# Side-chain swaps in a nanobody against a PPC domain-containing protein

The target is a bacterial PPC domain-containing protein.

Target sequence: MIIKRINQNQFLLRIEPEEELFTALLNFAKKYKINSGFFYGIGASKKCLIGRYNEKKKDYDWFEIKKQMEIGSLIGNLTLKENHHYLHIHATLGDKSLKAISGHLKELIVFPTCEIMFFAFKNKVKREFDEITNLFLIN

Starting nanobody sequence: EVQLVESGGGLVQPGGSLRLSCAASGGISSSDEVGWFRQAPGKEREFVAAIIALRGYTAYADSVKGRFTISADNSKNTAYLQMNSLKPEDTAVYYCAKDSERGYKDWGQGTLVTVSS

Computed backbone of the complex, before any changes:
């Protein structure tokens, strides 16, 4: 991962070939002691795990994609869940026919690149468990 | 359905060590988050440590950093909490829990740790 600090709280990140998006971002957050932030990016992937919240299960349905996709948008935040990092990311991905799919991201292998603008927050933003949805939500 | 069983609790003197185990009958994927929590009498449950083995990610509550170590052995479907330099304030029932993207819903029955002279 290439990290360019633009100013006190803004970073330009380039995730390199074969790197896993969540692992790269978690390592970045620990290295720079960042607790919370917002980010967005563009790029391409070779593999991902993407899902949709299922109200009946109060859990996600997951779909594995093992082919190259364009990252038309990648939008997420970094918060604290039980005093440790939690990444919440949604992506819109285009296939070779430019047909788009969108969902909640769990895993993504970058190829050839993913470029992210990251805004670090000064204050901690925490998630708390919500019994209605069975999710950790920003509170 | 996953069943979690904690073990390894007991009575130990201040400064002592214990190793807790969390066995999962349905297995622990390396991408799963496994957490340890504790609840002292009359207090709310609090976070202790978490691991996501696939990502090389560990996290600890400030009160246990440097003393406790979380690990996982996926071949045994087991997560561990090594507790060193134990203090009386570490006395609690310790629970393990599994989470894949949502709240911790798969909990063990707990194991009692008592730190007392």
């Amino acid at each position: 991962m290439i990290i360019k600090r633009i100013n006190q709280n803004q970073f330009l990140l380039r995730i390199e070939p074969e790197e896993e998006l969540f692992t790269a971002l978690l390592n970045f957050a620990k290295k720079y002691k960042i607790n919370s932030g917002f980010f967005y990016g563009i790029g391409a992937s070779k593999k991902c795990l993407i899902g949709r919240y299922n109200e009946k299960k109060k859990d996600y349905d997951w779909f594995e994609i093992k082919k190259q996709m364009e990252i038309g948008s990648l939008i997420g935040n970094l918060t604290l869940k039980e005093n440790h990092h939690y990444l919440h990311i949604h992506a819109t991905l285009g296939d070779k026919s430019l047909k788009a799919i969108s969902g909640h991201l769990k895993e993504l292998i970058v190829f050839p690149t993913c470029e992210i603008m990251f805004f670090a927050f000064k204050n901690k933003v925490k998630r708390e468990f919500d019994e209605i949805t069975n999710l950790f939500l920003i509170n | 359905e996953v069943q979690l069983v904690e073990s390894g609790g007991g009575l130990v003197q201040p400064g002592g060590s214990l190793r807790l185990s969390c066995a999962a009958s349905g297995g622990i994927s390396s991408s799963d988050e496994v957490g340890w929590f504790r609840q002292a009498p009359g207090k709310e449950r609090e976070f202790v440590a978490a691991i996501i083995a696939l990502r090389g990610y560990t996290a600890y509550a400030d009160s246990v950093k440097g003393r406790f170590t979380i690990s996982a052995d996926n071949s045994k479907n087991t997560a561990y909490l090594q507790m060193n330099s134990l203090k009386p304030e570490d006395t609690a029932v310790y629970y393990c829990a599994k989470d894949s993207e949502r709240g911790y819903k798969d909990w063990g029955q707990g194991t009692l740790v008592t730190v007392s002279s």

All structures and outcomes here are computed predictions about the binding interface, not measurements.

## Variant 1

Which is predicted to bind more tightly, the starting nanobody or a variant with serine in place of Ala50? The starting nanobody. Its Ala50, in CDR2, rests against target His84, while the serine variant cannot be placed reliably. A small polar group may suit that ring less well than a methyl.

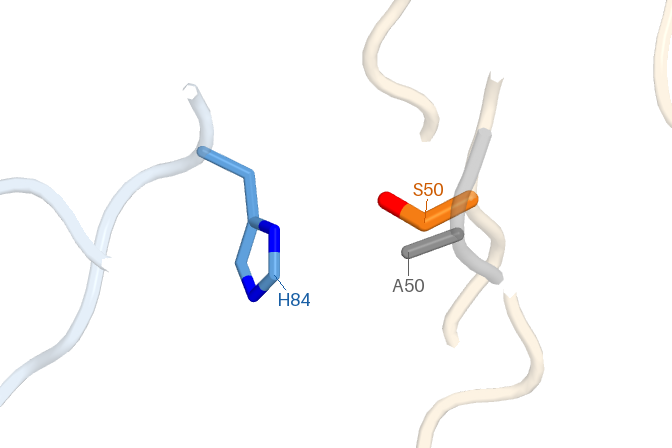
Serine in place of Ala50 beside target His84, with the old side chain gray, the new one orange and the target blue. Here and below, any dashes link polar atoms that lie close in one sampled model; the text counts only contacts that most of the models share.

## Variant 2

In what direction, if any, does tyrosine in place of the binder's Asp99 move predicted binding? It stays put, and Asp99 is kept. This CDR3 position gives up a salt bridge with target Lys81 and leans on target Phe136 instead, apparently an even trade.

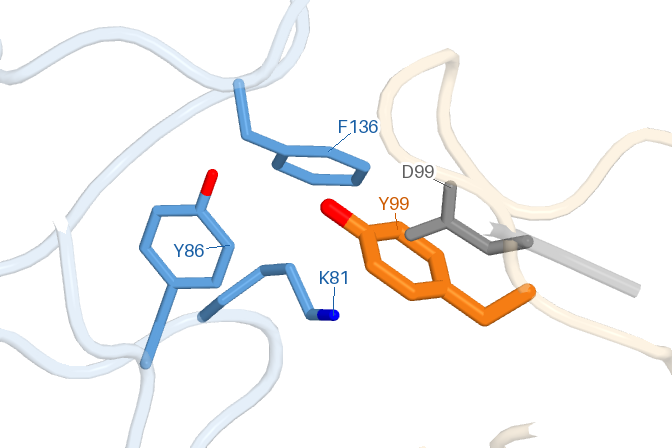
Tyrosine in place of Asp99, with target Lys81, Tyr86 and Phe136.

## Variant 3

Is threonine in place of the binder's Ala50 bad news for binding? No, the prediction is neutral, and alanine stays. Threonine meets target His84 as alanine does. Unlike serine, it carries a methyl beside its hydroxyl, which may preserve the nonpolar contact.

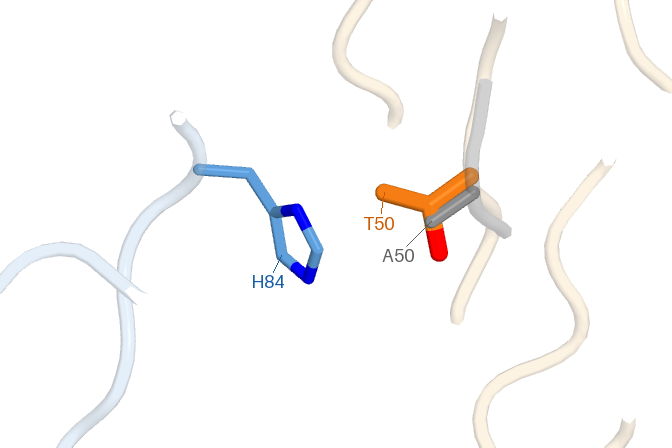
Threonine in place of Ala50, beside target His84.

## Variant 4

Is serine in place of the binder's Arg55 a gain or a loss? A large predicted loss. In CDR2, Arg55 forms a salt bridge with target Glu20, lies against target Phe22, Thr23 and Leu26, and hydrogen-bonds to the backbone of target Lys106. The variant has no dependable bound structure, and serine is probably too short to span this patch.

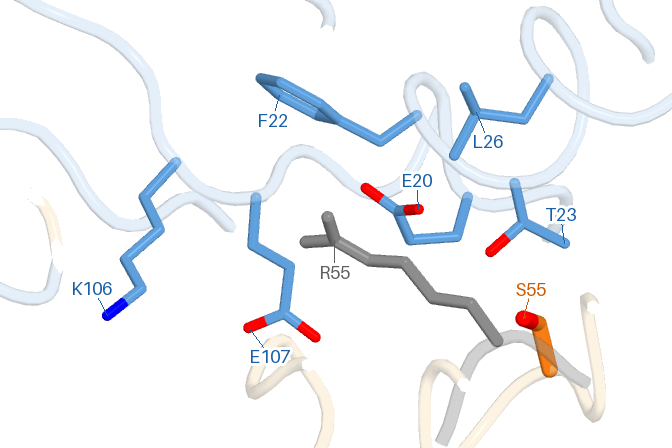
Serine in place of Arg55, with target Glu20, Phe22, Thr23, Leu26 and Lys106.

## Variant 5

Good or bad for predicted binding: valine in place of the binder's Ser100? Neither, so serine remains. Ser100, in CDR3, has no lasting contact at this stage, and valine only grazes target Lys81 and Phe136, probably burying too little surface to matter.

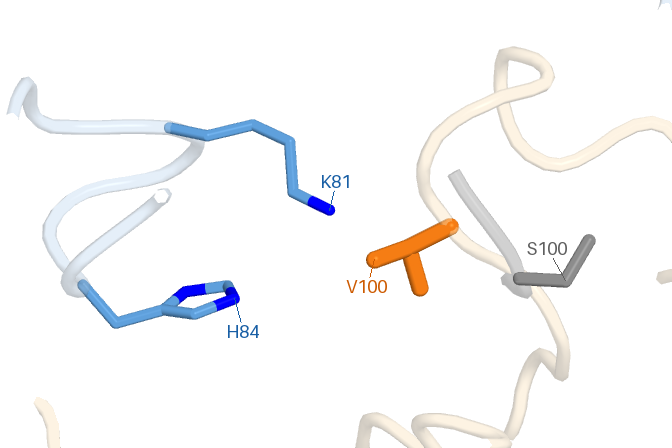
Valine in place of Ser100 near target Lys81 and His84, with the old binder laid onto the new pose.

## Variant 6

Which is expected to bind more tightly, the best design so far or a variant with leucine in place of its Ser29? The leucine variant, which is carried forward. Neither side chain at this CDR1 position keeps in touch with the target, so the contacts do not explain the gain.

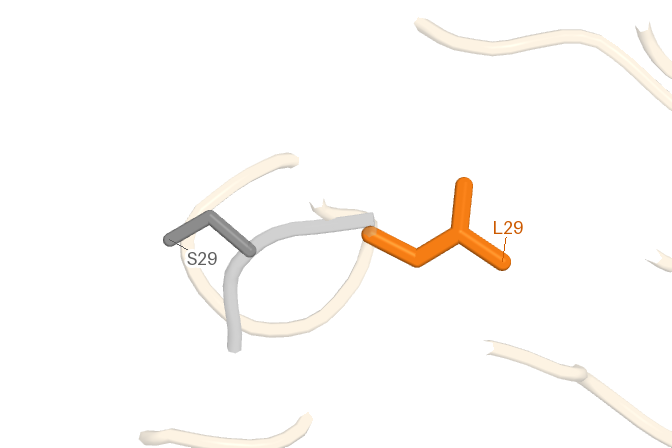
Leucine in place of Ser29, with no target residue close enough to draw.

## Variant 7

Which way, if any, does lysine in place of the binder's Tyr57 move predicted binding? Sharply downward. Tyr57, in CDR2, nestles against target Leu26, Lys30 and His85, and hydrogen-bonds to that histidine's backbone and side chain. With lysine, no convincing pose emerges. A flexible chain is probably a poor substitute for the ring, and its charge may be unwelcome near target Lys30.

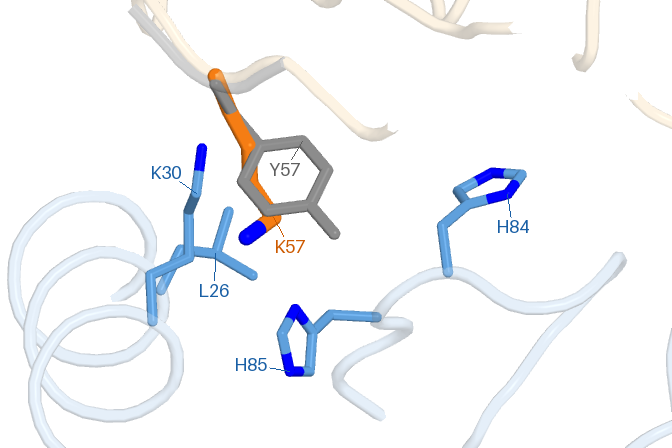
Lysine in place of Tyr57, laid onto the earlier design's pose, with target Leu26, Lys30, His84 and His85.

## Variant 8

Does glutamine in place of the binder's Arg55 spell trouble? Yes, predicted binding suffers badly. Arginine reaches target Glu20, Phe22, Thr23 and the Lys106 backbone, whereas the variant's placement is uncertain. Glutamine can donate hydrogen bonds, but it may lack the reach and broad, flat end needed here.

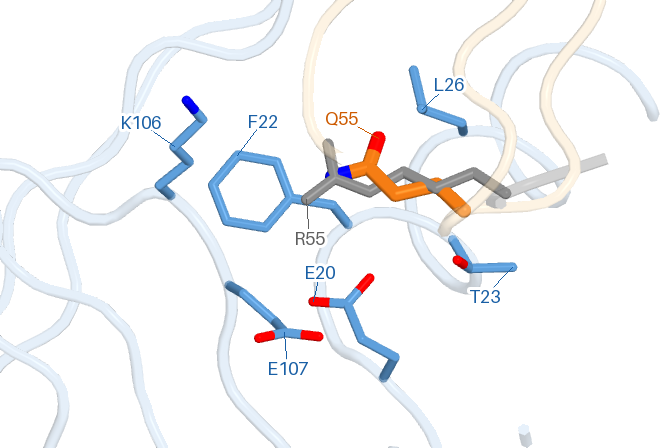
Glutamine in place of Arg55, with target Glu20, Phe22, Thr23 and Lys106.

## Variant 9

Does phenylalanine in place of the binder's Tyr57 count as a gain or a loss? A large loss, as modelled, with no trustworthy pose. The swap keeps the ring and removes only the hydroxyl, which suggests that tyrosine's hydrogen bonding to target His85 helps anchor the interface.

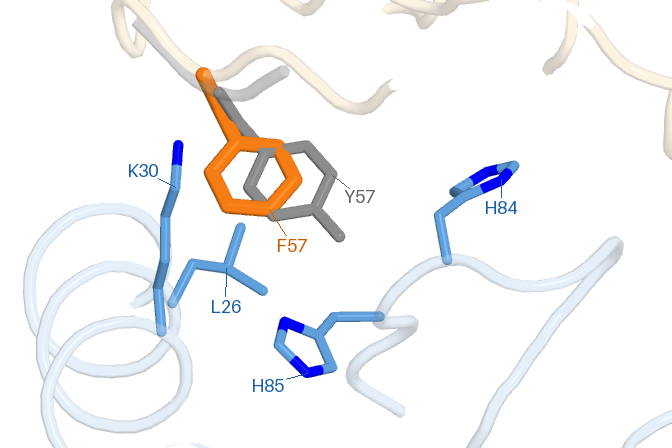
Phenylalanine in place of Tyr57, with target Leu26, Lys30, His84 and His85.

## Variant 10

Is serine in place of the binder's Asp99 good or bad for computed binding? Neither, and aspartate stays. A hydrogen bond to target Lys81 replaces the salt bridge, so a negative charge seems dispensable at this position.

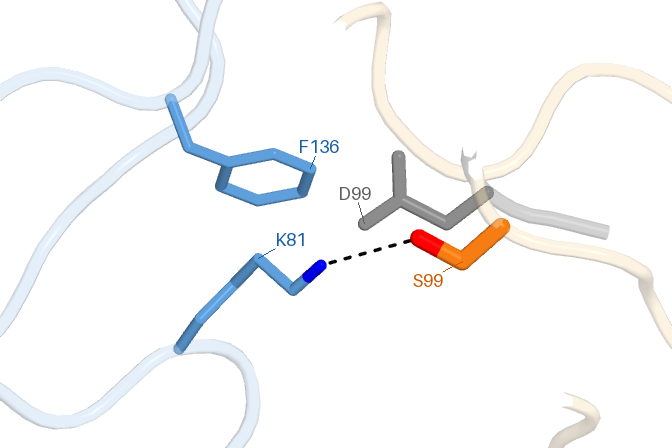
Serine in place of Asp99, with target Lys81 and Phe136.

## Variant 11

Compare aspartate in place of the binder's Glu33 with the best design so far: which is predicted to hold the target more tightly? The best design so far. Its Glu33, in CDR1, forms a salt bridge with target Lys81 and both touches and hydrogen-bonds to target His84. Aspartate retains only the hydrogen bond. The charge is the same, so the shorter reach is the likely cause.

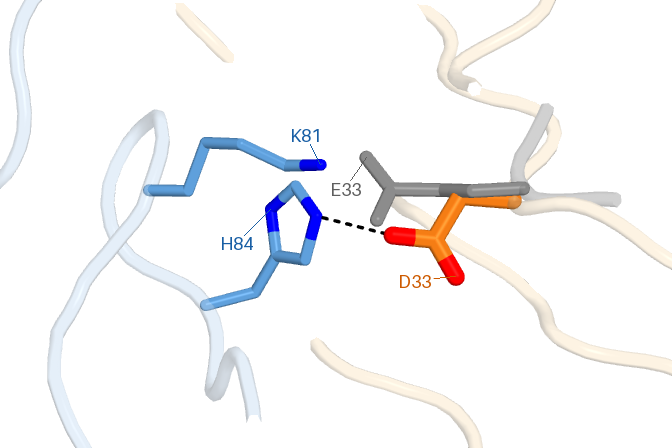
Aspartate in place of Glu33, with target Lys81 and His84.

## Variant 12

Where does predicted binding go with tyrosine in place of the binder's Arg55 and glycine in place of its Arg102? Upward, and both swaps join Leu29 in the best design so far.

Tyr55 gives up the salt bridge with target Glu20, but lies against target Glu20, Phe22 and Leu26 and keeps the hydrogen bond to the target's Lys106 backbone. In CDR3, Gly102 loses arginine's packing and salt bridge with target Asp59 and forms a backbone-to-backbone hydrogen bond with target Phe136. Elsewhere, binder Ser31, Leu54 and Glu101 gain packing with target Lys106, Glu107 and Tyr86, respectively. The loops may be settling closer, though neither swap can be credited alone.

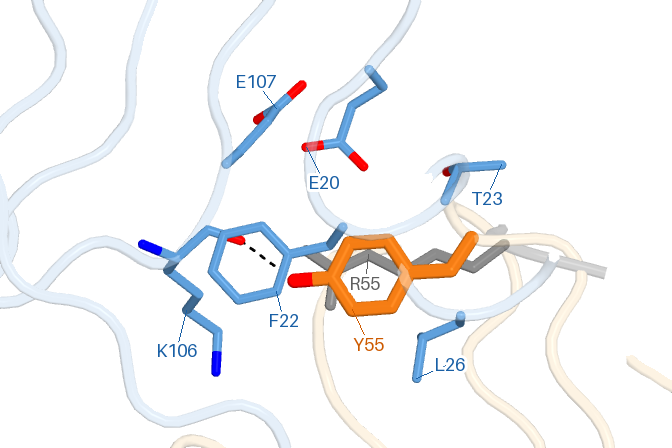
Tyrosine in place of Arg55, with target Glu20, Phe22, Leu26 and Lys106.

## Variant 13

Is arginine in place of the binder's Lys105 bad news? No, predicted binding is about the same, and lysine stays. Either CDR3 side chain forms a salt bridge with target Asp59, which may be what matters. Arginine trades a contact with target Asn134 for a hydrogen bond to the backbone of target Lys58.

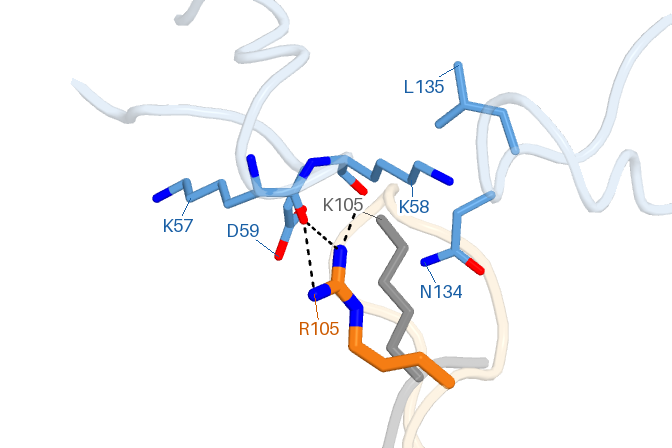
Arginine in place of Lys105, with target Lys58, Asp59 and Asn134.

## Variant 14

Would glutamine in place of the binder's Glu101 be a gain or a loss? A wash in the prediction, so glutamate remains. Glu101, in CDR3, sits among target Tyr60, Trp62, Tyr86 and His104, hydrogen-bonds to Tyr86 and His104, and forms a salt bridge with target Lys106. Glutamine keeps only the Tyr60 and Trp62 contacts, but touches and hydrogen-bonds to target Asp59, perhaps compensating.

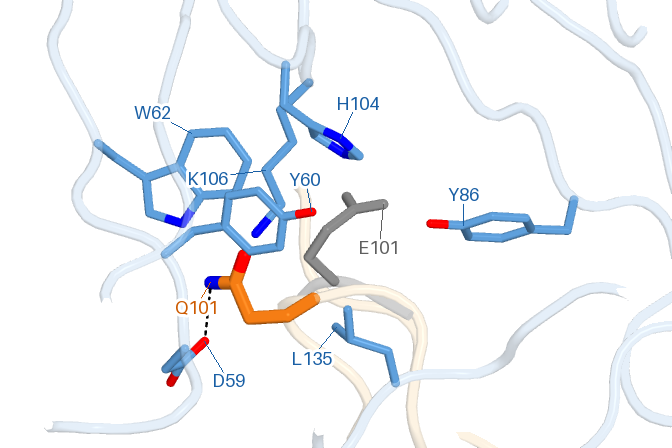
Glutamine in place of Glu101, with target Asp59, Tyr60, Trp62, Tyr86, His104 and Lys106.

## Variant 15

Good or bad for modelled binding: leucine in place of the binder's Tyr57? Very bad, and the bound arrangement becomes uncertain. Leucine is hydrophobic, but offers neither a flat ring for target Leu26 and Lys30 nor a hydroxyl for target His85, which probably explains the drop.

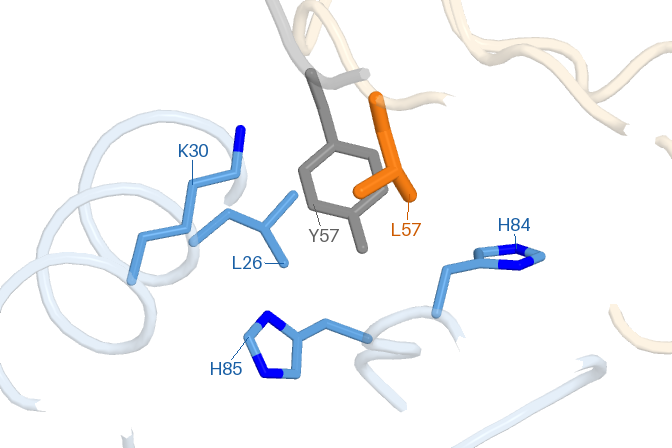
Leucine in place of Tyr57, with target Leu26, Lys30, His84 and His85.

## Variant 16

Which has the tighter predicted binding, a variant with phenylalanine in place of the binder's Tyr104 or the best design so far? The best design so far, by a wide margin. Its Tyr104, in CDR3, rests on target Lys81 and Phe136, while the variant finds no reliable placement. The hydroxyl seems important, although those packing contacts do not show why.

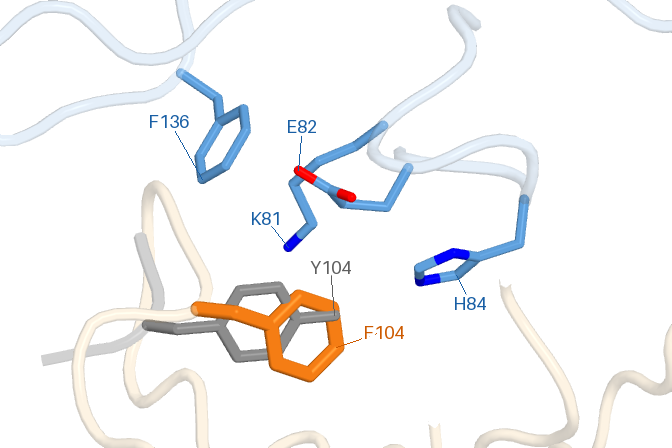
Phenylalanine in place of Tyr104, with target Lys81, Glu82, His84 and Phe136.

## Variant 17

In what direction, if any, does alanine in place of the binder's Leu54 shift predicted binding? Upward, and the swap is kept. Leu54, in CDR2, presses on target Glu107, whereas alanine just brushes target Thr23. Binder Ser31 now touches and hydrogen-bonds to that glutamate, while binder Tyr57 loses contact with target His84. Removing a greasy group may let the charged glutamate take a more suitable, polar partner.

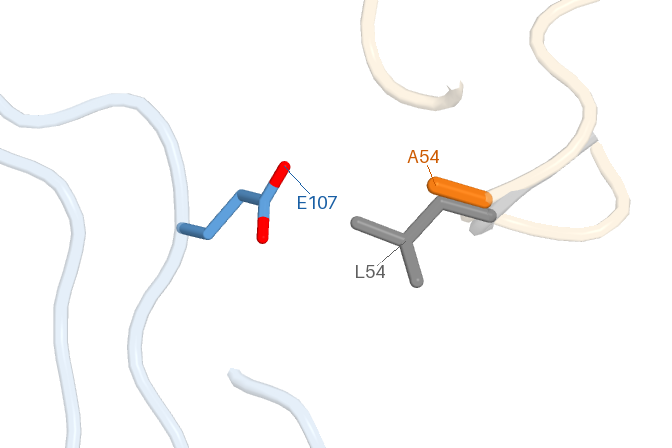
Alanine in place of Leu54, with target Glu107.

## Variant 18

Is it bad news to put glutamine in place of the binder's Thr58 and glycine in place of its Glu101? No, the pair is predicted to be neutral, and neither is carried forward.

Position 58, in CDR2, hydrogen-bonds to target Lys30 through its backbone with either side chain. Gly101 loses glutamate's aromatic contacts and salt bridge, but its backbone hydrogen-bonds to target Tyr86. The backbones of binder Ala54 and Ser100 gain hydrogen bonds to target Thr23 and Trp62, respectively. These may offset the loss, though the swaps' effects cannot be separated.

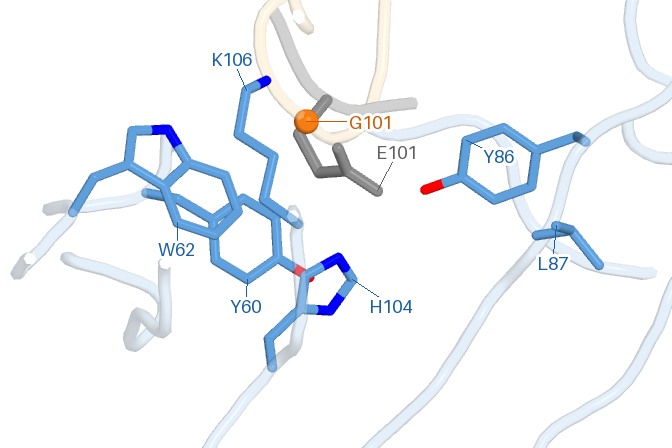
Glycine in place of Glu101, with target Tyr60, Trp62, Tyr86, His104 and Lys106.

## Which design comes out best?

The best design has leucine in place of Ser29, alanine in place of Leu54, tyrosine in place of Arg55 and glycine in place of Arg102. It is predicted to bind far better than the start, with moderate confidence in the modelled interface.

Final sequence: EVQLVESGGGLVQPGGSLRLSCAASGGILSSDEVGWFRQAPGKEREFVAAIIAAYGYTAYADSVKGRFTISADNSKNTAYLQMNSLKPEDTAVYYCAKDSEGGYKDWGQGTLVTVSS

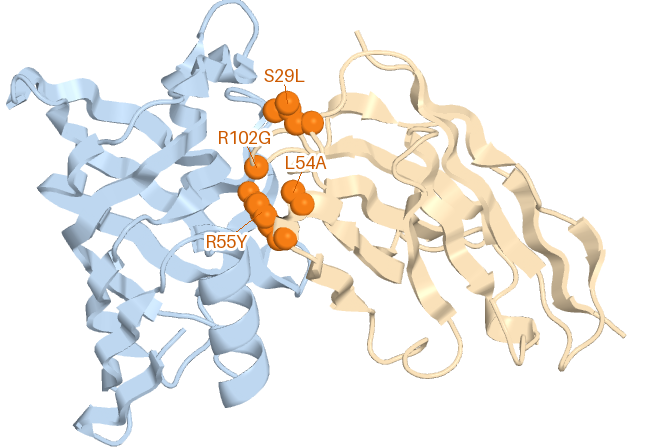
The final complex, with the target pale blue, the binder pale orange and the side chains that differ from the start as orange spheres.

## What does this target want from a binder?

The predictions favor tyrosine at binder position 57, bonded to target His85, and at 104, where the final model shows a hydrogen bond to target His84. Position 55 suits a large side chain that covers target Phe22 and reaches the Lys106 backbone: arginine, or tyrosine paired with binder Gly102. Binder Glu33 bridges target Lys81 and His84, while alanine or threonine fits at 50. Framework Phe37 and Phe47 contact target Glu82 but are untested.

The models also prefer a small residue at binder position 54 and, for unclear reasons, leucine at 29. Positions 58, 99, 100, 101 and 105 tolerate the swaps tried, so even a well-connected side chain can be replaceable.

The predictions argue against removing the hydroxyl from binder Tyr57 or Tyr104, putting lysine or leucine at 57, shortening Glu33, using serine at 50, or placing serine or glutamine at 55.